# A nanobody against a YbbR-like domain

The target is a YbbR-like domain-containing protein from a Deltaproteobacteria bacterium.

Target sequence: MEVVVTFEEEQITRQFEQVEVRAKDFKGAYTVSPQSVAIRLSGPKSMVEKLRLTLENVYLNLKGMSAGEHSVALLFNLPPEVKVLEQKPQRFRVRITKPSE

Starting nanobody, numbered sequentially rather than by an antibody scheme: QVQLQESGGGLVQAGGSLRVSCAASGRTSSINDMAWFRQAPGKEREFLAAMTWGGSTYYGDSVRGRFTISRDYAKNSVDLQLDGLRPEDTAVYYCAARDYYSGEYPADYFSYWGQGTQVTVSS

Computed backbone of the complex, before any changes:
Amino acid sequence: MEVVVTFEEEQITRQFEQVEVRAKDFKGAYTVSPQSVAIRLSGPKSMVEKLRLTLENVYLNLKGMSAGEHSVALLFNLPPEVKVLEQKPQRFRVRITKPSE
Amino acid sequence: QVQLQESGGGLVQAGGSLRVSCAASGRTSSINDMAWFRQAPGKEREFLAAMTWGGSTYYGDSVRGRFTISRDYAKNSVDLQLDGLRPEDTAVYYCAARDYYSGEYPADYFSYWGQGTQVTVSS
Repeated sequence: MEVVVTFEEEQITRQFEQVEVRAKDFKGAYTVSPQSVAIRLSGPKSMVEKLRLTLENVYLNLKGMSAGEHSVALLFNLPPEVKVLEQKPQRFRVRITKPSE
Repeated sequence: QVQLQESGGGLVQAGGSLRVSCAASGRTSSINDMAWFRQAPGKEREFLAAMTWGGSTYYGDSVRGRFTISRDYAKNSVDLQLDGLRPEDTAVYYCAARDYYSGEYPADYFSYWGQGTQVTVSS
């Protein structure tokens, strides 16, 4: 019989209210509705306890989109050990008034 | 429908510090970004720093580590701390705002402007 011993870190859950919704690396002009999102995450305490959600972690990608209205999903850049349990809302109304190159 | 008022300018010796503040009034809930610019005589307005409504900050290259933008929630103002001032920092400092988003900060992307506050740095 082969015994494998694995040590796992405590998992915690954090709720983030009113996280700013912005496009990453978009040089054009736009509006977004709603302007914030509520997110619930879980993961290892060392990764989640001190986590700050910034444009590096949570963003819209508007690259290549034309002027006009779009329904856009939120993108995440988080360690694979961190799970998104809840996100409200799922999609954002974006109006692009000046496209990027 | 948004009015901006700068304060805190003045005369300071080289190497000194000042804090300039920008108070907003009117339909302030529509503001997405606030920024600081400056303009020396005969020059174009230069971007210094910006803050989003969510608190993210961005800085122009010319002020590398010397200027700090922050929000004073008690005064509902956006402040710019000016440290290590040099005679070349002498300019009118302007607060600006816009009611939309962009990843670029040229002066013509801002719709609301204050009257400016003079900062003079003597040698």

All structures and binding effects described here come from prediction, not measurement.

## CDR1 and CDR2 beside target E20 and R22

Step 1 makes the CDR2 substitution T52D, and predicted binding is far weaker. The binder's threonine hydrogen-bonds to target E20 and rests against target R22. Aspartate forms a salt bridge with R22 but brings a negative charge next to E20, a repulsion that probably outweighs the gain. The starting design remains the incumbent, the best so far.

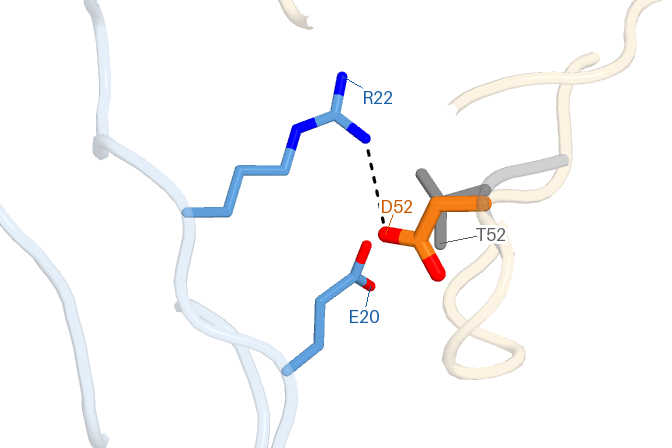
T52D beside target E20 and R22, with the old side chain gray, the new one orange and target residues blue. Throughout, dashed lines are the polar contacts of just the one model drawn; the text counts only contacts that most of the models share.

Step 2, W53R in CDR2, is predicted to be neutral. Tryptophan lies against target E20, Q35 and S36, whereas arginine only grazes E20 and Q35. The contacts do not explain why the lost packing costs so little. The incumbent keeps W53.

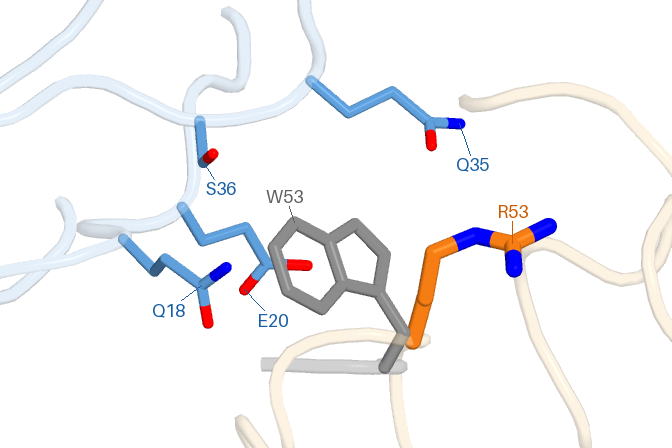
W53R with target E20, Q35 and S36.

Step 3 introduces N32T in CDR1, and computed binding goes up. Asparagine's hydrogen bond to target Q35 gives way to glancing contact, so the benefit may be indirect. Binder S56 and Y58 gain hydrogen bonds to target R22, and binder Y101 switches its hydrogen bond from target Q35 to E20. R22 loses its salt bridge with binder D33 but also escapes the like charge of binder R98. This variant becomes the incumbent.

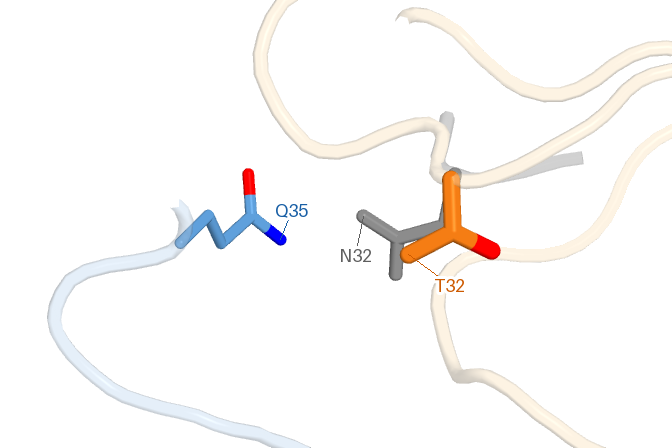
N32T next to target Q35.

## CDR3 along target D25 to V32, and the neighboring loops

Step 4 combines D99T, Y100L, Y101M and G103A in CDR3 and is predicted to boost binding. Binder M101 keeps the main-chain hydrogen bond to target Y30 and the packing against R22, Y30 and V32, trading contact with E20 for Q35. Binder A103 retains the main-chain bond to target F26 and now also nestles against D25 and F26. Binder positions 99 and 100 keep their target neighbors, T31 and A29.

Target R22 meanwhile leaves binder S56 and Y58, returns to D33 and R98, and gains a backbone hydrogen bond with binder T32. A flexible methionine and an added methyl group plausibly improve the fit, but no substitution can be credited alone. All four are carried forward.

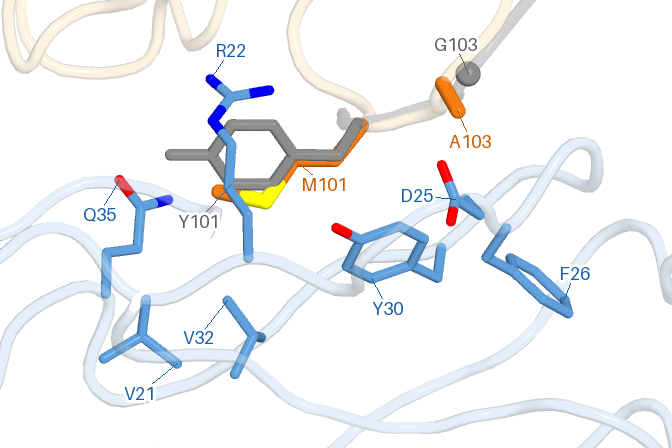
Y101M and G103A among target R22, D25, F26, Y30, V32 and Q35.

In step 5, W53N and G54D in CDR2 join L100W and S102W in CDR3, and the variant is predicted to bind far worse. It cannot be placed reliably on the target. An acid near target E20, or a bulky ring where serine meets the target backbone, could be responsible. The incumbent stands.

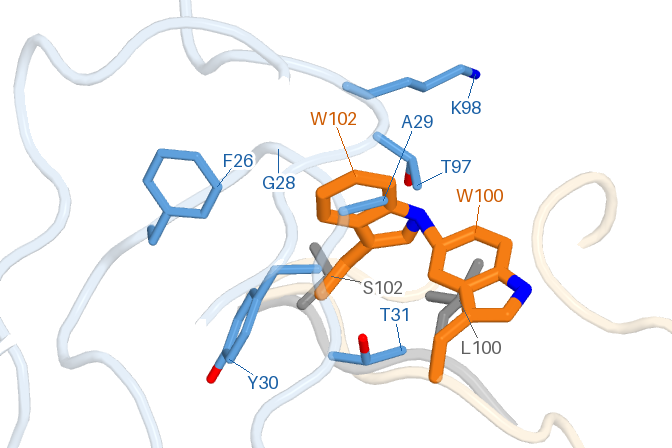
S102W and L100W laid onto the earlier design's pose, near target F26 to T31 and K98.

Step 6 alters CDR3 with T99S, S102Q, D108T and Y109K, and computed binding goes down sharply. No dependable model of the complex emerges, and the set is dropped. In the incumbent, S102 and Y109 both hydrogen-bond to the backbone of target K27. Replacing them may break those bonds while bringing a positive charge toward target K98.

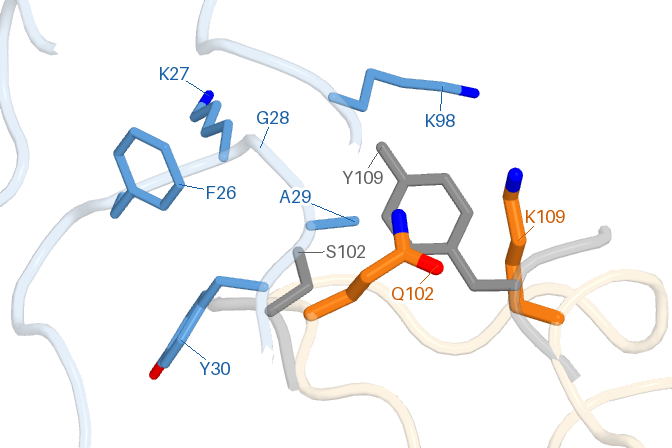
S102Q and Y109K with target K27, G28 and K98.

Step 7, Y109V alone, is predicted to be deleterious. Tyrosine reaches the backbone of target K27 and leans on target K98, while valine makes no lasting contact. The position seems to need the ring's reach and its hydroxyl, and Y109 stays.

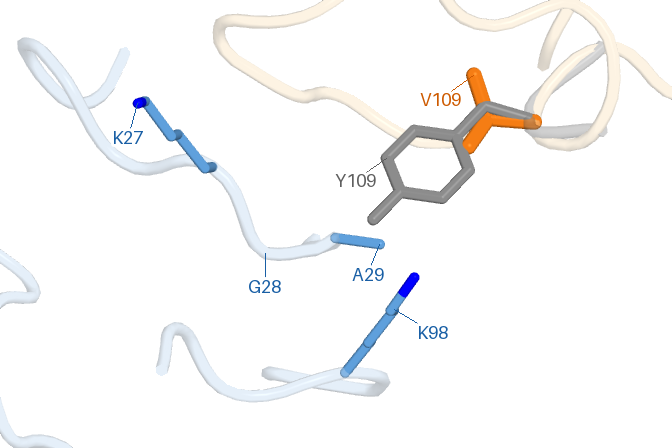
Y109V near target K27 and K98.

Step 8 spreads D33K, G54Q, L100D and Y109K across all three CDRs, and predicted binding is much weaker. The binding mode is uncertain, so explanations are tentative. Lysine at binder position 33 would face target R22 with a like charge, and aspartate at 100 would suit the nonpolar target A29 poorly. None is retained.

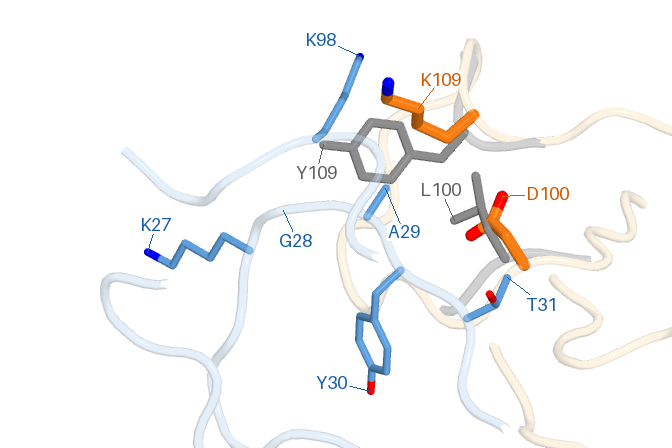
Y109K and L100D superimposed on the earlier design's pose, with target K27, A29 and K98.

## Polar contacts at target R22, K27 and G28

Step 9 makes D33G in CDR1, which is predicted to diminish binding. The salt bridge to target R22 disappears, along with the hydrogen bonds from binder T32 to R22 and from binder W53 to target E20. New bonds from binder S56 and Y58 apparently fail to compensate, and D33 is kept.

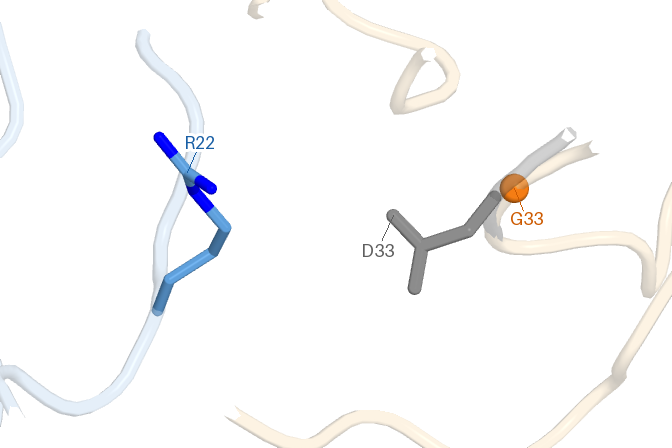
D33G opposite target R22.

With S102G in CDR3, step 10, computed binding goes down. Serine hydrogen-bonds to the backbone of target K27 and G28, whereas glycine only brushes this region, and binder A103 also loses its packing against target F26. The small hydroxyl probably pins the two loops together. The incumbent is unchanged.

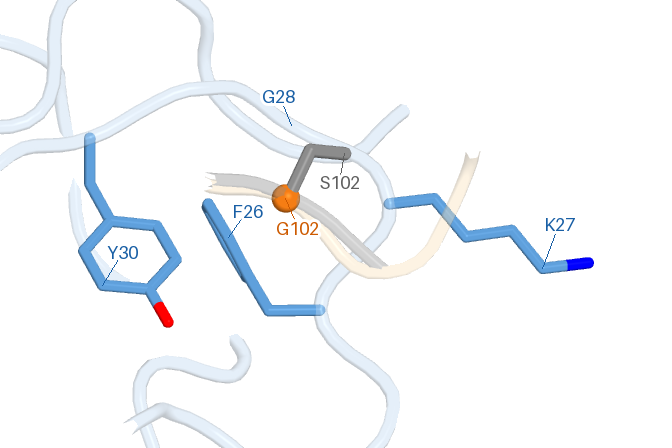
S102G alongside target F26, K27, G28 and Y30.

Step 11, D33Y in CDR1, is predicted to be strongly deleterious. Tyrosine scarcely meets target R22, and the same salt bridge and hydrogen bonds vanish as with glycine. Both results suggest that the negative charge matters, with the ring's bulk perhaps adding a penalty. Aspartate stays.

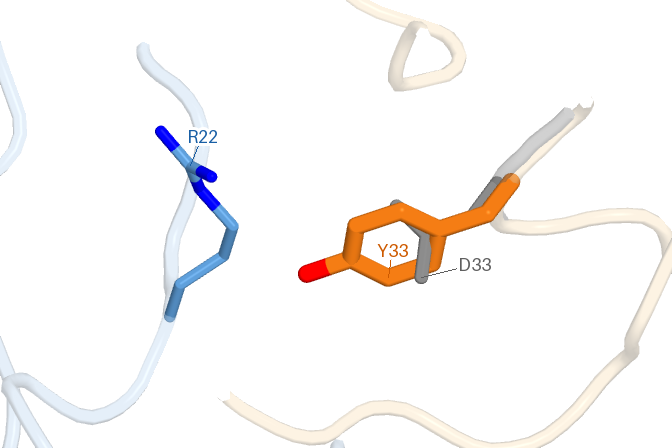
D33Y facing target R22.

## The center and margins of the interface

Step 12 pairs T32N in CDR1 with R98V, L100Y and M101Y in CDR3, and the result is predicted to bind far worse. Three substitutions restore starting residues, and R98V removes a like charge near target R22, yet no trustworthy complex results. Binder R98 might support the shape of CDR3, but its role is not isolated. The incumbent holds.

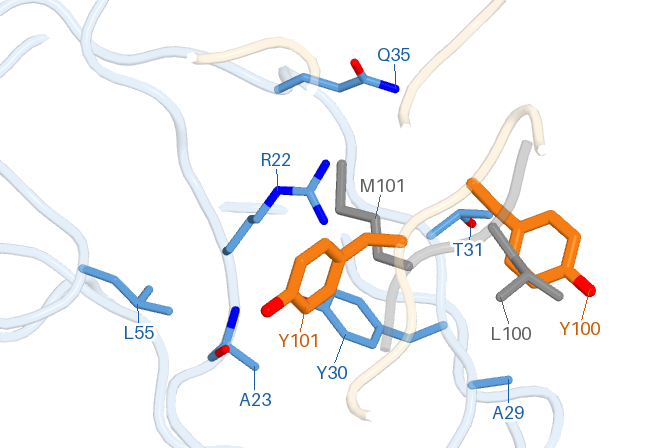
M101Y and L100Y laid onto the earlier design's pose, near target R22, A29, Y30 and Q35.

Step 13 brings T52I, S56T and Y58L into CDR2 and T99S into CDR3, and predicted binding is far weaker. The variant has no well-defined placement and is set aside. Of the replaced residues, only T52 engages the target firmly. Like aspartate, isoleucine lacks the hydroxyl that bonds to target E20, which is one possible cause.

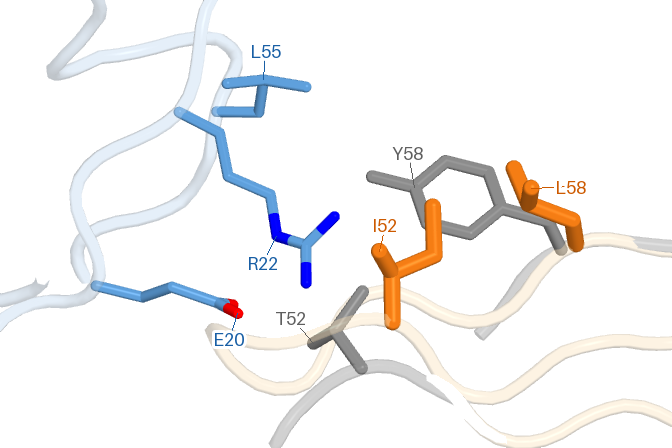
T52I and Y58L overlaid on the earlier design's pose, with target E20, R22 and L55.

Step 14, A103V in CDR3, is predicted to diminish binding. Valine preserves alanine's contacts with target D25 and F26 and adds packing against K27, so the contacts alone do not explain the loss. A branched side chain may fit awkwardly so near the target backbone. A103 remains.

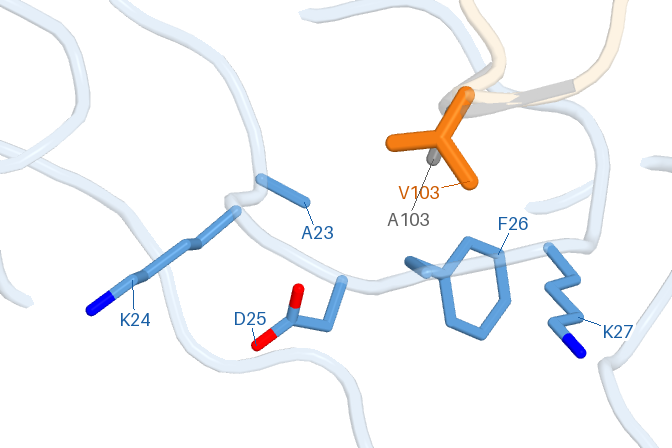
A103V against target D25, F26 and K27.

Step 15 joins Y58Q in CDR2 to T99Y, S102D and A103H in CDR3, and computed binding goes down steeply. With no reliable structure, the cause is open. Aspartate could repel backbone carbonyls at target K27 and G28, and histidine could crowd target D25 and F26. The set is discarded.

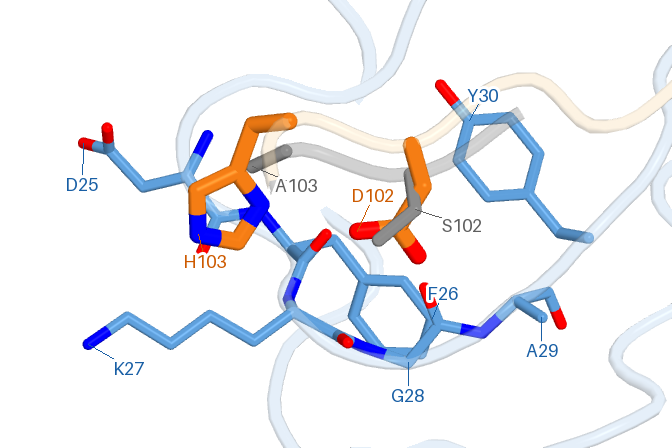
S102D and A103H placed on the earlier design's pose, beside target D25 to Y30.

Step 16 makes G54Y in CDR2, and predicted binding is about the same. Glycine's backbone hydrogen bond to target E20 is replaced by packing against E20, Q35 and S36, and binder S56 gains a bond to E20. Binder W53, however, loses its hold on E20 and its packing with Q35. One ring seems to take over from the other, and the incumbent keeps G54.

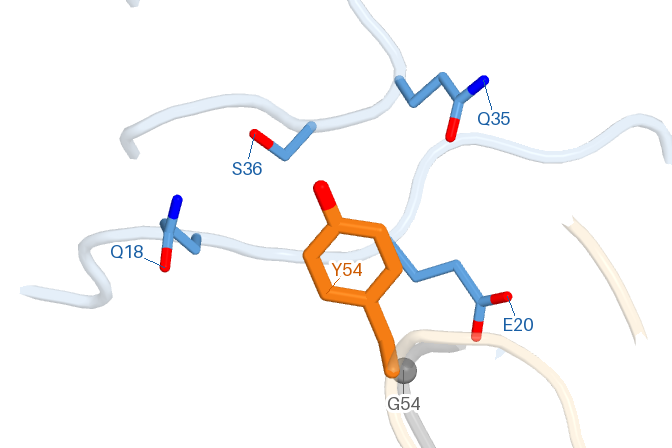
G54Y near target E20, Q35 and S36.

Step 17 combines T32Q in CDR1, G54N in CDR2, and A103L and S111D in CDR3, and is predicted to diminish binding greatly. Binder L103 still touches target D25 and F26 but loses the main-chain bond to F26. Binder Q32 bonds to target Q35 instead of R22, binder N54 merely rests against target E20, and binder position 111 stays out of steady contact. Binder T52, W53 and M101 also shed contacts. The lost backbone hydrogen bonds are a likely cause, and nothing is carried forward.

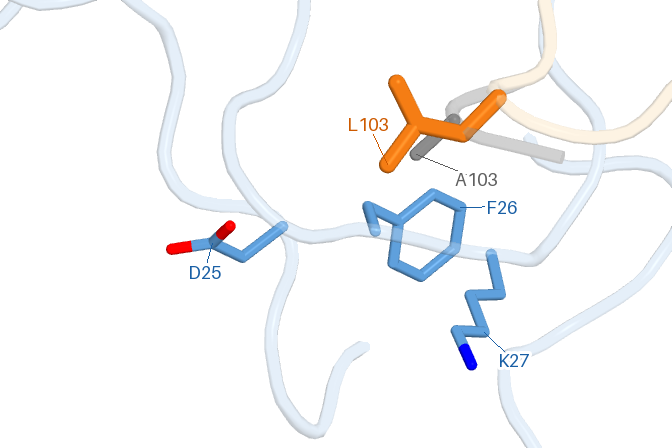
A103L with target D25, F26 and K27.

Step 18, T99L in CDR3, is predicted to be neutral. Both side chains only skim target T31, which probably explains the indifference. The incumbent retains T99.

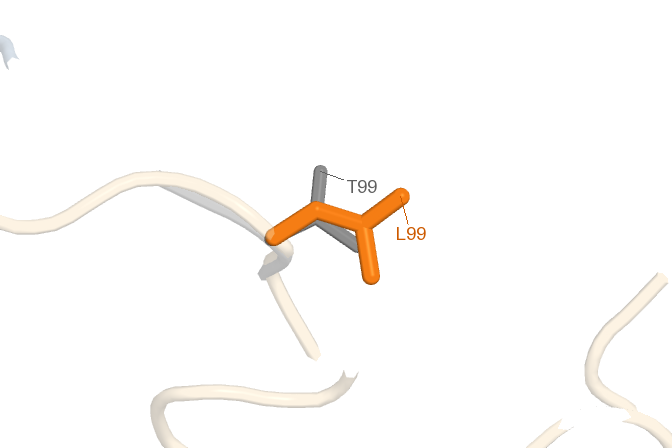
T99L, with no target residue close enough to be drawn.

## The interface as a whole

The best design is the incumbent from step 4, carrying N32T, D99T, Y100L, Y101M and G103A. It is predicted to bind far better than the starting nanobody, and its interface is modelled with confidence.

Final sequence: QVQLQESGGGLVQAGGSLRVSCAASGRTSSITDMAWFRQAPGKEREFLAAMTWGGSTYYGDSVRGRFTISRDYAKNSVDLQLDGLRPEDTAVYYCAARTLMSAEYPADYFSYWGQGTQVTVSS

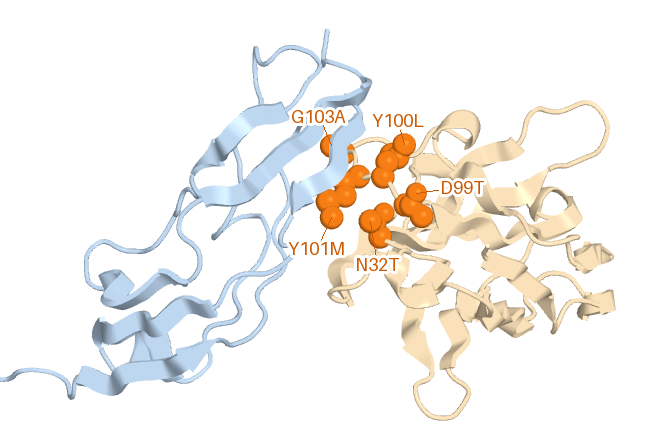
The final complex, with the target pale blue, the binder pale orange and side chains that differ from the start as orange spheres.

The predictions favor a CDR3 that follows the target's backbone closely, with main-chain hydrogen bonds from binder positions 101 and 103 to target Y30 and F26. They favor a small hydroxyl at binder 102, alanine over larger residues at 103, and tyrosine at 109 to reach target K27 and K98. Nonpolar leucine and methionine at binder 100 and 101 are supported only as part of a group.

Around target E20 and R22, the predictions favor threonine at binder 32, an acid at 33 and an uncharged hydrogen-bond donor at 52. Binder positions 53, 54 and 99 each tolerate a quite different side chain, without predicted gain. The changes to avoid are an acid at binder 52, loss of the charge at 33, removal of the hydroxyl-bearing side chains at 102 and 109, and extra bulk at 103.